Interviewer: How does an antibody grip a mostly helical surface where greasy side chains lie among lysines and polar groups? That is the problem posed by this site on an IS3 family transposase from Enterobacterales.

The target sequence is: MSGKRYSEEFKEDAVRQVIADKLSVPATAAKLGITTHSLYSWIKKAGKGSSSSKPDAEISQLKKALERITDERDALKKAEAYFIARSE

The starting antibody Fv is: VH: QVQLQQSGPRLVRPSQTLSLTCAISGDSITSTSSTWSWIRQSPSRGLEWLGRTYYYERFHNDYAVSVKSRITVNPDTSRNQFTLQLNSVTPEDTALYYCARLFYLEYSEVFDYWGQGTLVTVSS VL: QSALTQPASVSGSPGQSITISCTGTSSNIGGNDYVSWYQQHPDKAPKVLLYDVNKRPSGVSSRFSGSKSGNTASLTISGLQAEDQADYHCSSLDSNGFDVFGGGTKLTVL

Computed backbone of the complex, before any changes:
């Protein structure tokens, strides 16, 4: 097999440059001295491995936090309206 | 909004060089998020990717194996455009030529903006 | 010849569902999930319809769906409408990471 071995940390960093930093796949491959074929493969594996359980749990946590923040905001709005009414 | 405007001759004789230009507005030829491509379309072959140019520290090019010996894609930063040169054309190079941007859409890359197309006829 | 094989034409009546196939090899369709579909109306440039096999960009109707099994990807159009009459092109990545396309399918709405 003629392919190079890369650490998982290196692959994760390569994928992050494409997905988070929005560097194109060809540009990222040129930057890192890797093939575009390898990088496309790593991006797909990262999507399959991380999107099944970890992103779902993170989304659920964010939804719960959003609900809590929304409830706090609404409560503060009610308190603000109450105090405005009593000060007039 | 990104726009790609094509220009170039529509009739080319066999053995000559086909040359087309794609001018970019709303994005930069040096954007590291964008890949700039030439794609042609013919009734017998459908869409056919020809090559691309992209920028990281310098411009890089990739070409389809089928045309690699005859193709050059040249970026021009001062005019924010890129050109296609296809040497030694034959009637089989008659096609509708497009430039297009390859850009990420979520976790994929798609051709999201296309030029208007230039029908190039290769004929005596 | 095209790297990916599509039927030259398909037809259907309004309200029906139709499916357009795109067959490649283990080096492209079978080897990755970077399958896209492009819709092209007469005298217009192609426009992305689906990406990643089955995902729709914003603004694309849920009547368009995609799937993949082995070396064959499929585009299904449900509730066929007159404006769906167009050419449809599939694409994938080859083993070099370069884009490859099908030959295109002309959809006629009867």
């Amino acid at each position: 097999m003629s392919g190079k071995r890369y650490s998982e940390e290196f692959k994760e960093d390569a994928v992050r440059q494409v997905i988070a930093d929005k560097l194109s796949v060809p540009a990222t491959a040129a930057k890192l001295g890797i093939t575009t074929h390898s990088l496309y493969s790593w991006i797909k594996k990262a999507g399959k491995g991380s999107s099944s359980s970890k992103p779902d749990a993170e989304i659920s946590q964010l939804k719960k936090a959003l609900e809590r923040i929304t409830d706090e905001r609404d409560a503060l709005k009610k308190a603000e309206a109450y105090f405005i009414a009593r000060s007039e | 909004q990104v726009q790609l405007q094509q220009s170039g001759p529509r009739l080319v004789r066999p053995s000559q060089t086909l040359s087309l230009t794609c001018a970019i507005s709303g994005d930069s030829i040096t954007s590291t998020s964008s890949t700039w491509s030439w794609i042609r379309q013919s009734p017998s072959r459908g869409l056919e990717w020809l090559g691309r140019t992209y920028y990281y520290e310098r411009f890089h090019n990739d070409y389809a194996v089928s045309v690699k010996s005859r193709i050059t894609v040249n970026p021009d930063t001062s005019r924010n455009q890129f050109t296609l040169q296809l040497n030694s054309v034959t009637p089989e190079d008659t096609a509708l030529y497009y430039c297009a941007r390859l850009f990420y859409l979520e976790y994929s890359e798609v051709f999201d903006y296309w030029g208007q197309g230039t029908l190039v006829t290769v004929s005596s | 010849q095209s790297a990916l094989t599509q039927p030259a034409s398909v037809s259907g009546s309004p309200g029906q569902s139709i499916t357009i196939s795109c067959t490649g090899t283990s080096s492209n369709i079978g080897g990755n999930d970077y399958v896209s579909w492009y819709q092209q109306h007469p005298d217009k440039a192609p426009k992305v319809l689906l990406y990643d096999v089955n995902k729709r960009p914003s603004g694309v109707s849920s009547r368009f769906s995609g799937s993949k099994s082995g070396n064959t990807a499929s585009l299904t159009i449900s509730g066929l409408q007159a404006e769906d009459q167009a050419d449809y092109h599939c694409s994938s990545l080859d083993s070099n990471g370069f884009d490859v396309f099908g030959g295109g399918t002309k959809l006629t709405v009867l």

Designer: It has to cover the nonpolar parts while leaving polar groups with partners or water. Every gain, loss or tie described here, like every structure, is computed rather than measured. Numbering runs sequentially along each chain, without a standard antibody scheme.

Interviewer: The first round is heavy Y56R. In CDR-H2, Tyr56 rests against target Ala27 and Lys31. What happens?

Designer: The variant comes out far behind in the prediction, with no reliable placement on the target. Arginine probably suffers both from lacking the aromatic face and from bringing a positive charge near Lys31.

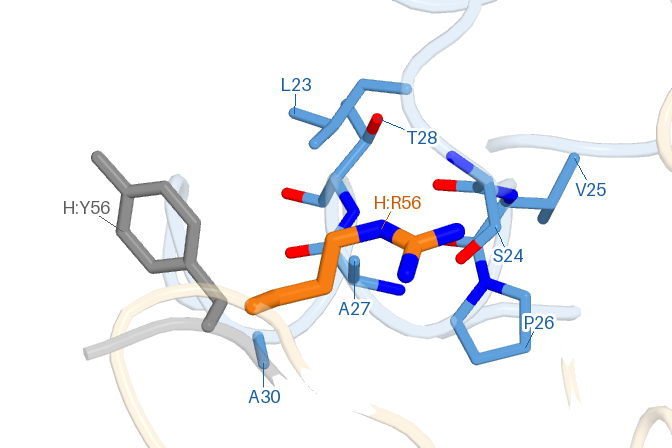
Heavy Y56R is overlaid on the earlier pose near target Leu23, Ala27 and Ala30, with the old side chain gray, the new one orange and target residues blue. Only one of the repeated predictions is pictured each time, with dashes for its possible hydrogen bonds; only those that persist from model to model count as bonds in the text.

Interviewer: What about light Y34F? This CDR-L1 tyrosine lies against target Tyr40 and Lys44 and hydrogen-bonds to the Tyr40 backbone.

Designer: That is predicted to be damaging, and the pose becomes uncertain. Phenylalanine keeps the ring but lacks the hydroxyl, which suggests that the hydrogen bond matters.

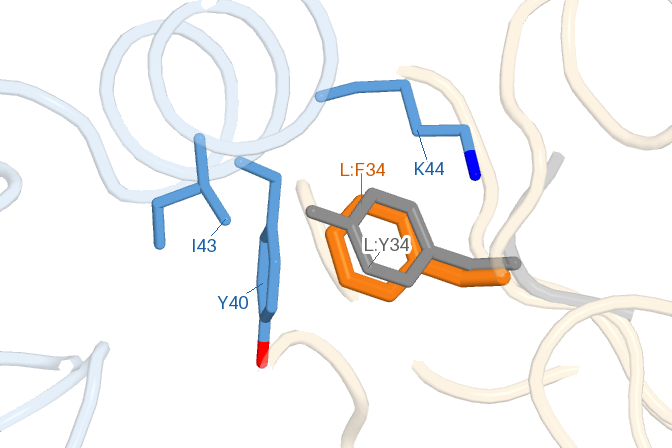
Light Y34F is overlaid on the earlier pose beside target Tyr40, Ile43 and Lys44.

Interviewer: In the same loop, light Asn32 has no consistent contact with the target. How does N32D fare?

Designer: It comes out ahead in the prediction and becomes the baseline. Asp32 only grazes target Lys44, so the likely benefit is general attraction between the new negative charge and nearby target lysines.

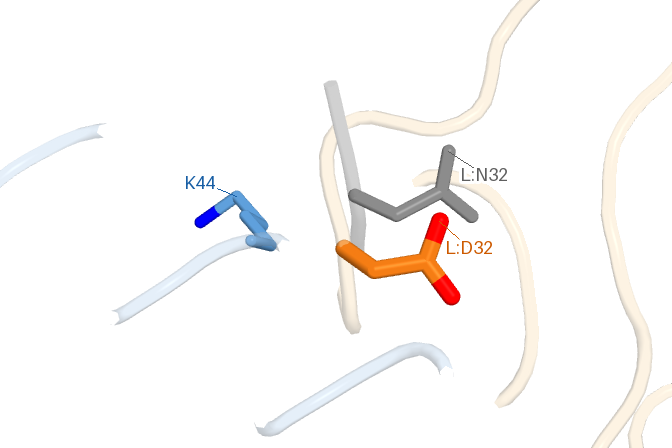
Light N32D is shown with target Lys44.

Interviewer: Heavy T35L changes a CDR-H1 threonine that just brushes target Ser24 and Pro26. What is the result?

Designer: It falls far behind the baseline. There is no dependable pose to explain why, though leucine may be too bulky for the space threonine occupies.

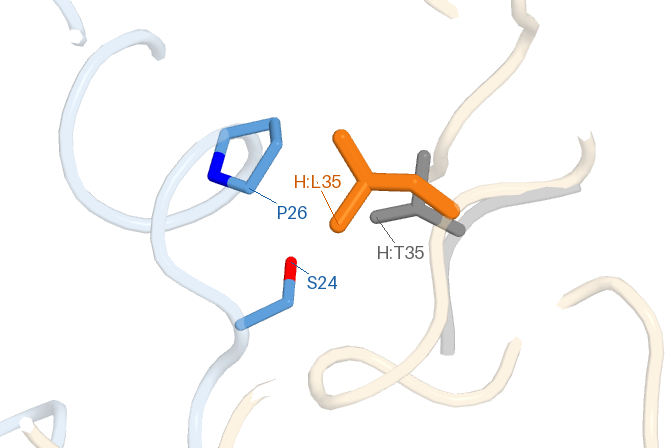
Heavy T35L is superimposed on the earlier pose near target Ser24 and Pro26.

Interviewer: The next round pairs heavy Y107K with light D94K. Heavy Tyr107, in CDR-H3, contacts target Ile19, while light Asp94, in CDR-L3, skims target His37.

Designer: Together they are predicted to be very damaging, and the complex cannot be placed with confidence. Lysine seems a poor partner for Ile19, and added positive charge may repel the target's lysines, but neither replacement can be blamed separately.

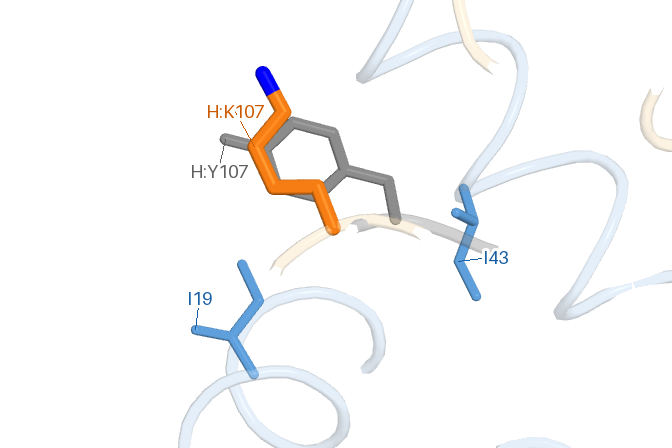
Heavy Y107K appears with target Ile19 and Ile43.

Interviewer: And heavy Y54V? That CDR-H2 tyrosine sits against target Pro26 and Ala27.

Designer: The prediction puts it far behind, without a trustworthy pose. Aromatic faces pair well with proline rings, and valine is probably too short to cover the same surface.

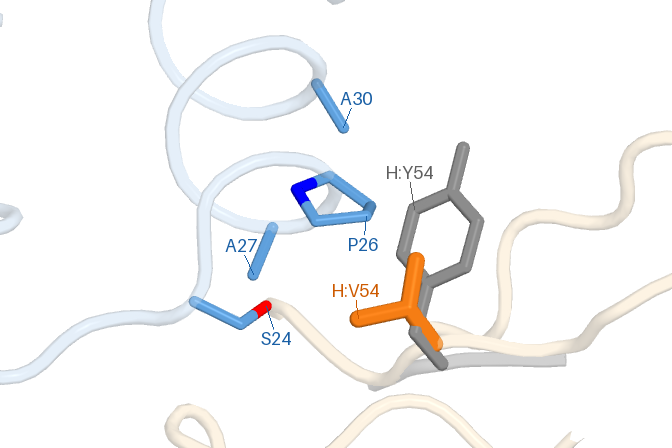
Heavy Y54V is overlaid on the earlier pose by target Pro26, Ala27 and Ala30.

Interviewer: Heavy Leu102, in CDR-H3, makes only glancing contact with target Tyr40. What does L102E do?

Designer: It is predicted to do severe damage, and no clear arrangement emerges. Such a small contact hardly explains that. Leucine may support the loop from a sheltered position where a charge is costly.

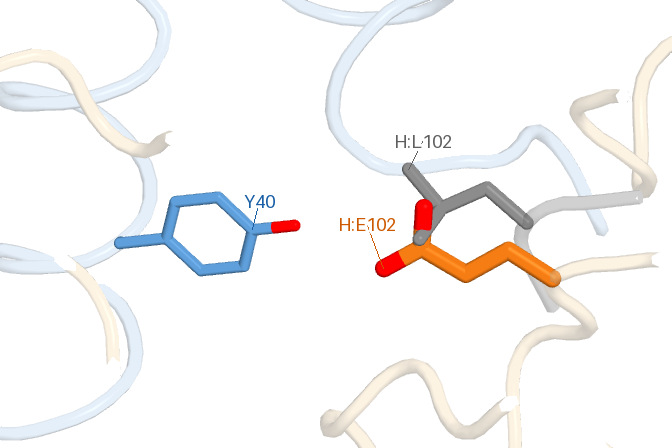
Heavy L102E is shown beside target Tyr40.

Interviewer: Heavy Y54F returns to the tyrosine over target Pro26 and Ala27. How does it compare?

Designer: This replacement is predicted to be advantageous and joins light N32D in the baseline. Phe54 keeps both contacts, suggesting that this nonpolar patch needs the ring and not the hydroxyl. Contacts with target Lys44 also rearrange: light Gly31 gains a backbone hydrogen bond to it, light Asp32 settles against it, and light Asp33 loses a salt bridge it had with it in the previous baseline.

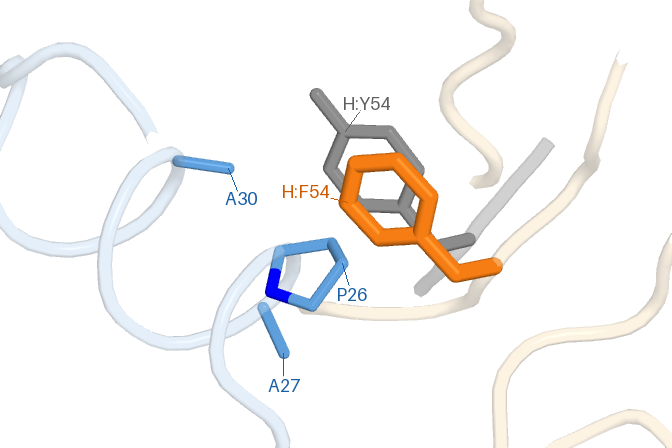
Heavy Y54F is shown with target Pro26, Ala27 and Ala30.

Interviewer: What about heavy L102Y, at the leucine that grazes target Tyr40?

Designer: It comes out far behind, with its placement unresolved. Tyrosine is uncharged, so the trouble here may be fitting a large, rigid ring with a polar tip.

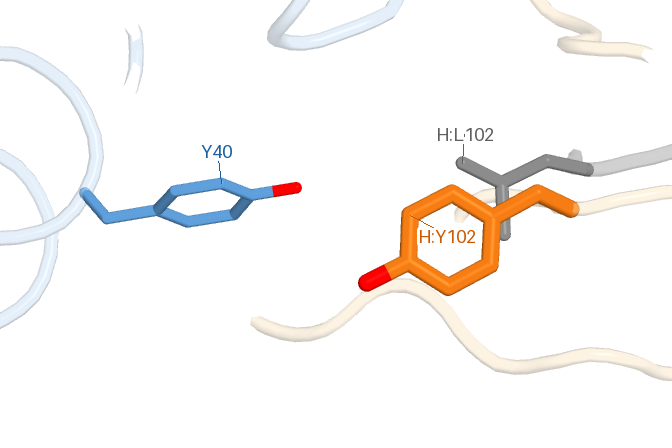
Heavy L102Y appears next to target Tyr40.

Interviewer: And heavy L102Q, at that same leucine near target Tyr40?

Designer: Again the predicted damage is large and the pose uncertain. Glutamine is neutral and closer to leucine in size, so together these variants suggest a need for both nonpolar character and a leucine-like shape.

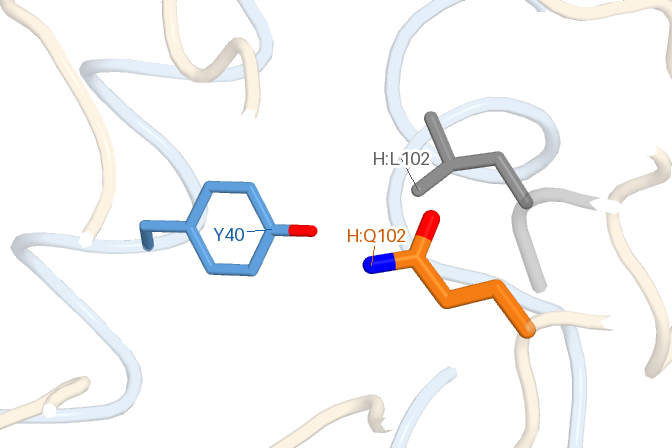
Heavy L102Q is drawn with target Tyr40.

Interviewer: Next come heavy Y56W and heavy Y104L together. In this baseline, Tyr56 touches target Leu23, Ala27 and Lys31, and Tyr104, in CDR-H3, touches target Lys22.

Designer: The pair comes out far ahead in the prediction, and both are carried forward. Trp56 keeps the same partners, while Leu104 lies against target Val18 and Ile19. A broader ring and an aliphatic match for those branched side chains plausibly improve packing, though the credit cannot be divided.

Elsewhere, light Asp32 now meets target Ser41. Target Lys44 gains a salt bridge with light Asp52 and a backbone hydrogen bond from light Asp33, losing the one from light Gly31.

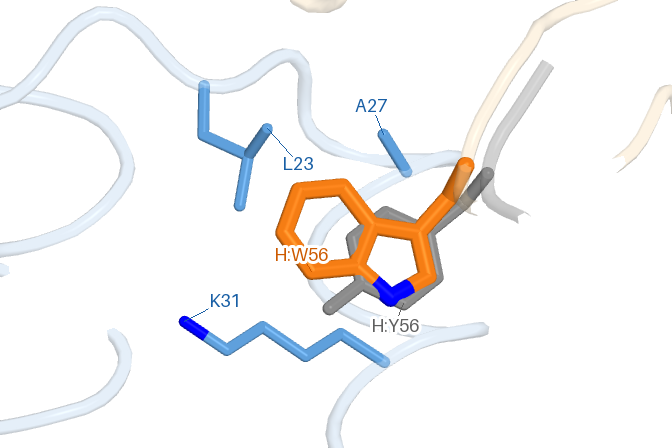
Heavy Y56W is shown with target Leu23, Ala27 and Lys31.

Interviewer: How about heavy L104H with light D33G? Heavy Leu104 covers target Val18 and Ile19. Light Asp33 leans on target Lys44, makes that backbone hydrogen bond, and forms a salt bridge with target Lys48.

Designer: That combination is predicted to be highly damaging and yields no reliable pose. Histidine brings polarity to a greasy patch, while glycine removes a charge partner and may loosen its loop. Either or both could be responsible.

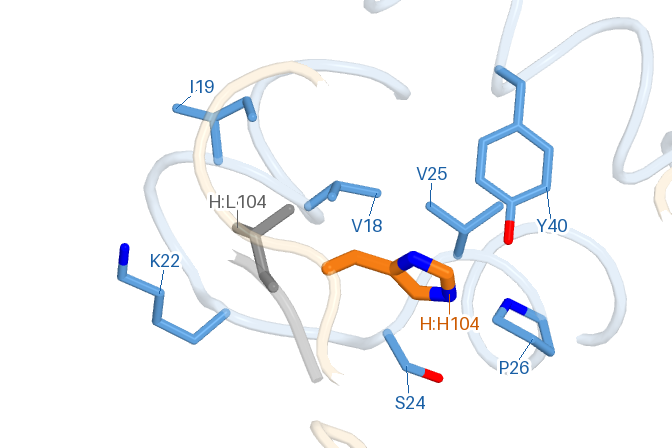
Heavy L104H is overlaid on the earlier pose near target Val18, Ile19 and Lys22.

Interviewer: Heavy Tyr107 now reaches target Ile19, Ile43 and Gly47. What follows from Y107F?

Designer: It is predicted to be tolerated, finishing about level, so the baseline keeps tyrosine. Phe107 retains only the Ile19 contact, which suggests that a ring against Ile19 supplies most of this position's value.

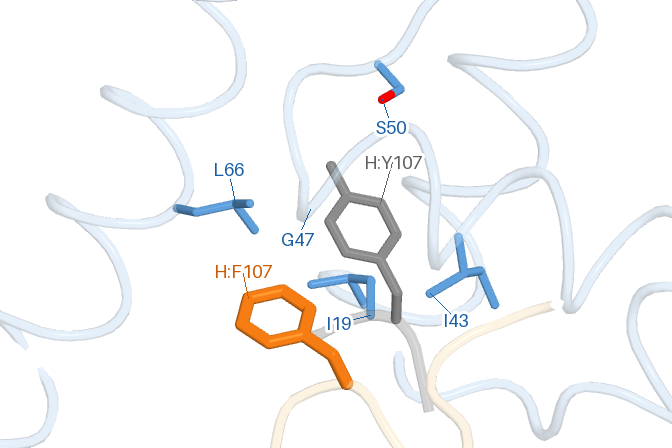
Heavy Y107F appears with target Ile19, Ile43 and Gly47.

Interviewer: This round combines heavy F54Y, at the ring on target Pro26 and Ala27, with heavy L102E, at the leucine skimming target Tyr40.

Designer: It lands far behind the baseline. Both positions keep their contacts, but the light chain loses Asp32's contact with target Ser41, along with Asp33's backbone hydrogen bond and Asp52's salt bridge to target Lys44. Each new residue is the less favored option in an earlier single comparison, so both may contribute.

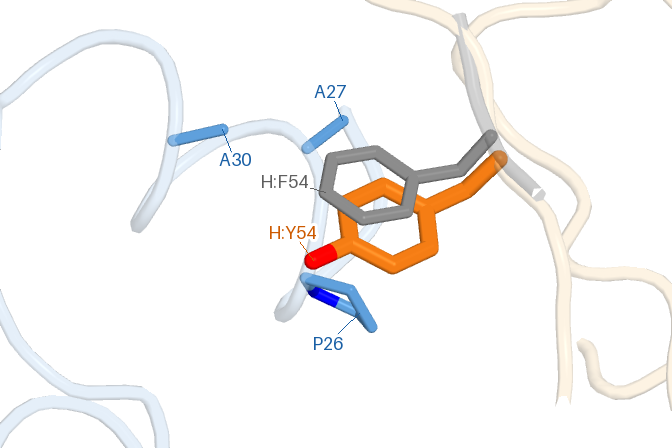
Heavy F54Y is drawn beside target Pro26, Ala27 and Ala30.

Interviewer: What does light D33W do, replacing the aspartate that engages target Lys44 and Lys48?

Designer: The prediction places it far behind. The pose shifts, and Trp33 lies against target His37, Tyr40 and Ser41 instead. Light Asp32 trades its Ser41 contact for a salt bridge with Lys44, light Asp52 loses its own bridge there, and light Tyr34 loses its hydrogen bond to the Tyr40 backbone. The new packing apparently cannot repay the disrupted polar network.

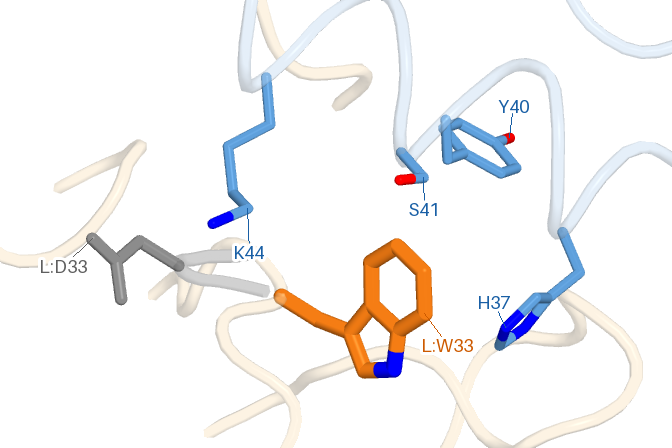
Light D33W is shown near target His37, Tyr40, Ser41 and Lys44, with the old binder overlaid on the new pose.

Interviewer: And heavy F54W with heavy Y107I? Phe54 covers target Pro26 and Ala27, and Tyr107 meets target Ile19, Ile43 and Gly47.

Designer: The pair is predicted to be strongly damaging, leaving the geometry in doubt. Tryptophan may crowd the proline patch, or isoleucine may lack the tyrosine ring's reach. This round cannot distinguish those explanations.

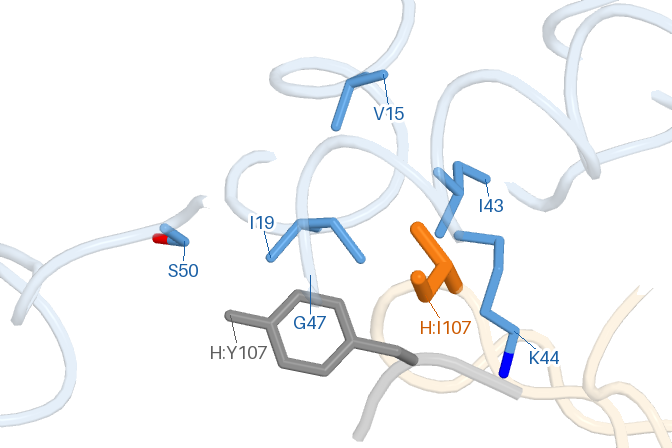
Heavy Y107I is superimposed on the earlier pose near target Ile19, Ile43 and Gly47.

Interviewer: What about heavy L102E with heavy V110I? Leu102 brushes target Tyr40, and Val110, also in CDR-H3, has no persistent target contact.

Designer: The variant comes out behind in the prediction. Glu102 still grazes Tyr40, Ile110 gains no steady partner, and light Asp32 loses touch with target Ser41. Glutamate is the likelier culprit, given the other variants there. The contacts do not explain why this setback is smaller.

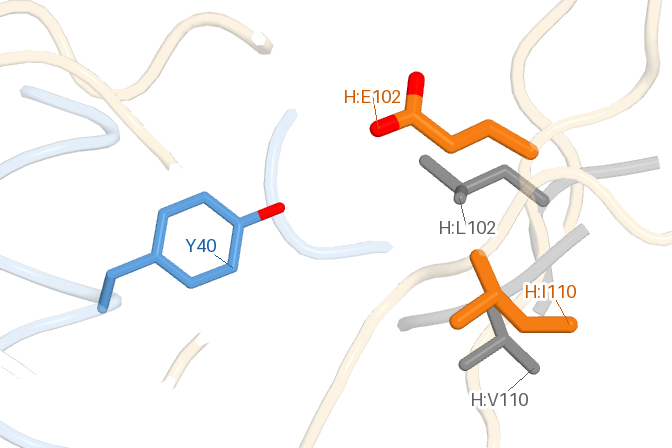
Heavy L102E and heavy V110I are shown with target Tyr40.

Interviewer: Which design stands highest overall?

Designer: The one carrying light N32D with heavy Y54F, Y56W and Y104L. It comes out far ahead of the start, with a confidently predicted interface.

Its sequence is: VH: QVQLQQSGPRLVRPSQTLSLTCAISGDSITSTSSTWSWIRQSPSRGLEWLGRTFYWERFHNDYAVSVKSRITVNPDTSRNQFTLQLNSVTPEDTALYYCARLFLLEYSEVFDYWGQGTLVTVSS VL: QSALTQPASVSGSPGQSITISCTGTSSNIGGDDYVSWYQQHPDKAPKVLLYDVNKRPSGVSSRFSGSKSGNTASLTISGLQAEDQADYHCSSLDSNGFDVFGGGTKLTVL

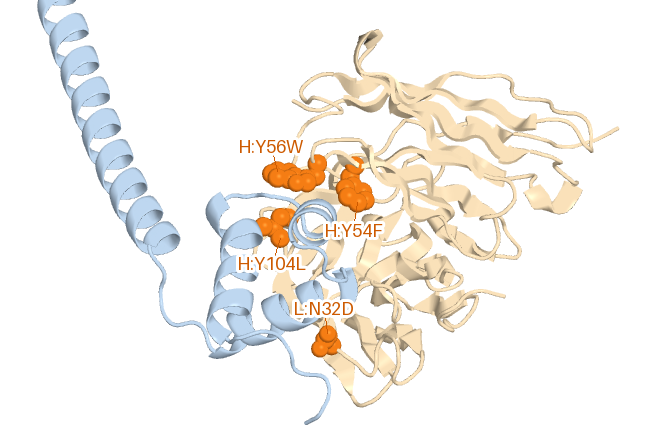
The whole final complex shows the target in pale blue and the binder in pale orange, with side chains that differ from the start as orange spheres.

Interviewer: So what does this target want from a binder?

Designer: The predictions favor closely fitted nonpolar side chains on the heavy chain. That means phenylalanine at 54 over target Pro26 and Ala27, and tyrosine or phenylalanine at 107 against target Ile19. Heavy Trp56 and Leu104 are favored as a pair, the first against target Leu23, Ala27 and Lys31, the second against target Val18 and Ile19. Heavy Thr32, Ser33 and Glu109 add hydrogen bonds to the target backbone, though no round tests them.

On the light chain, the predictions favor aspartates at 32, 33 and 52 around target Lys44 and Lys48, although 52 is also untested. Light Tyr34 does better with its hydroxyl available to the target's Tyr40 backbone.

They disfavor arginine at heavy 56, valine at heavy 54 and tryptophan at light 33. They also favor keeping heavy Thr35 and Leu102, which hardly touch the target yet fare poorly in every replacement tried.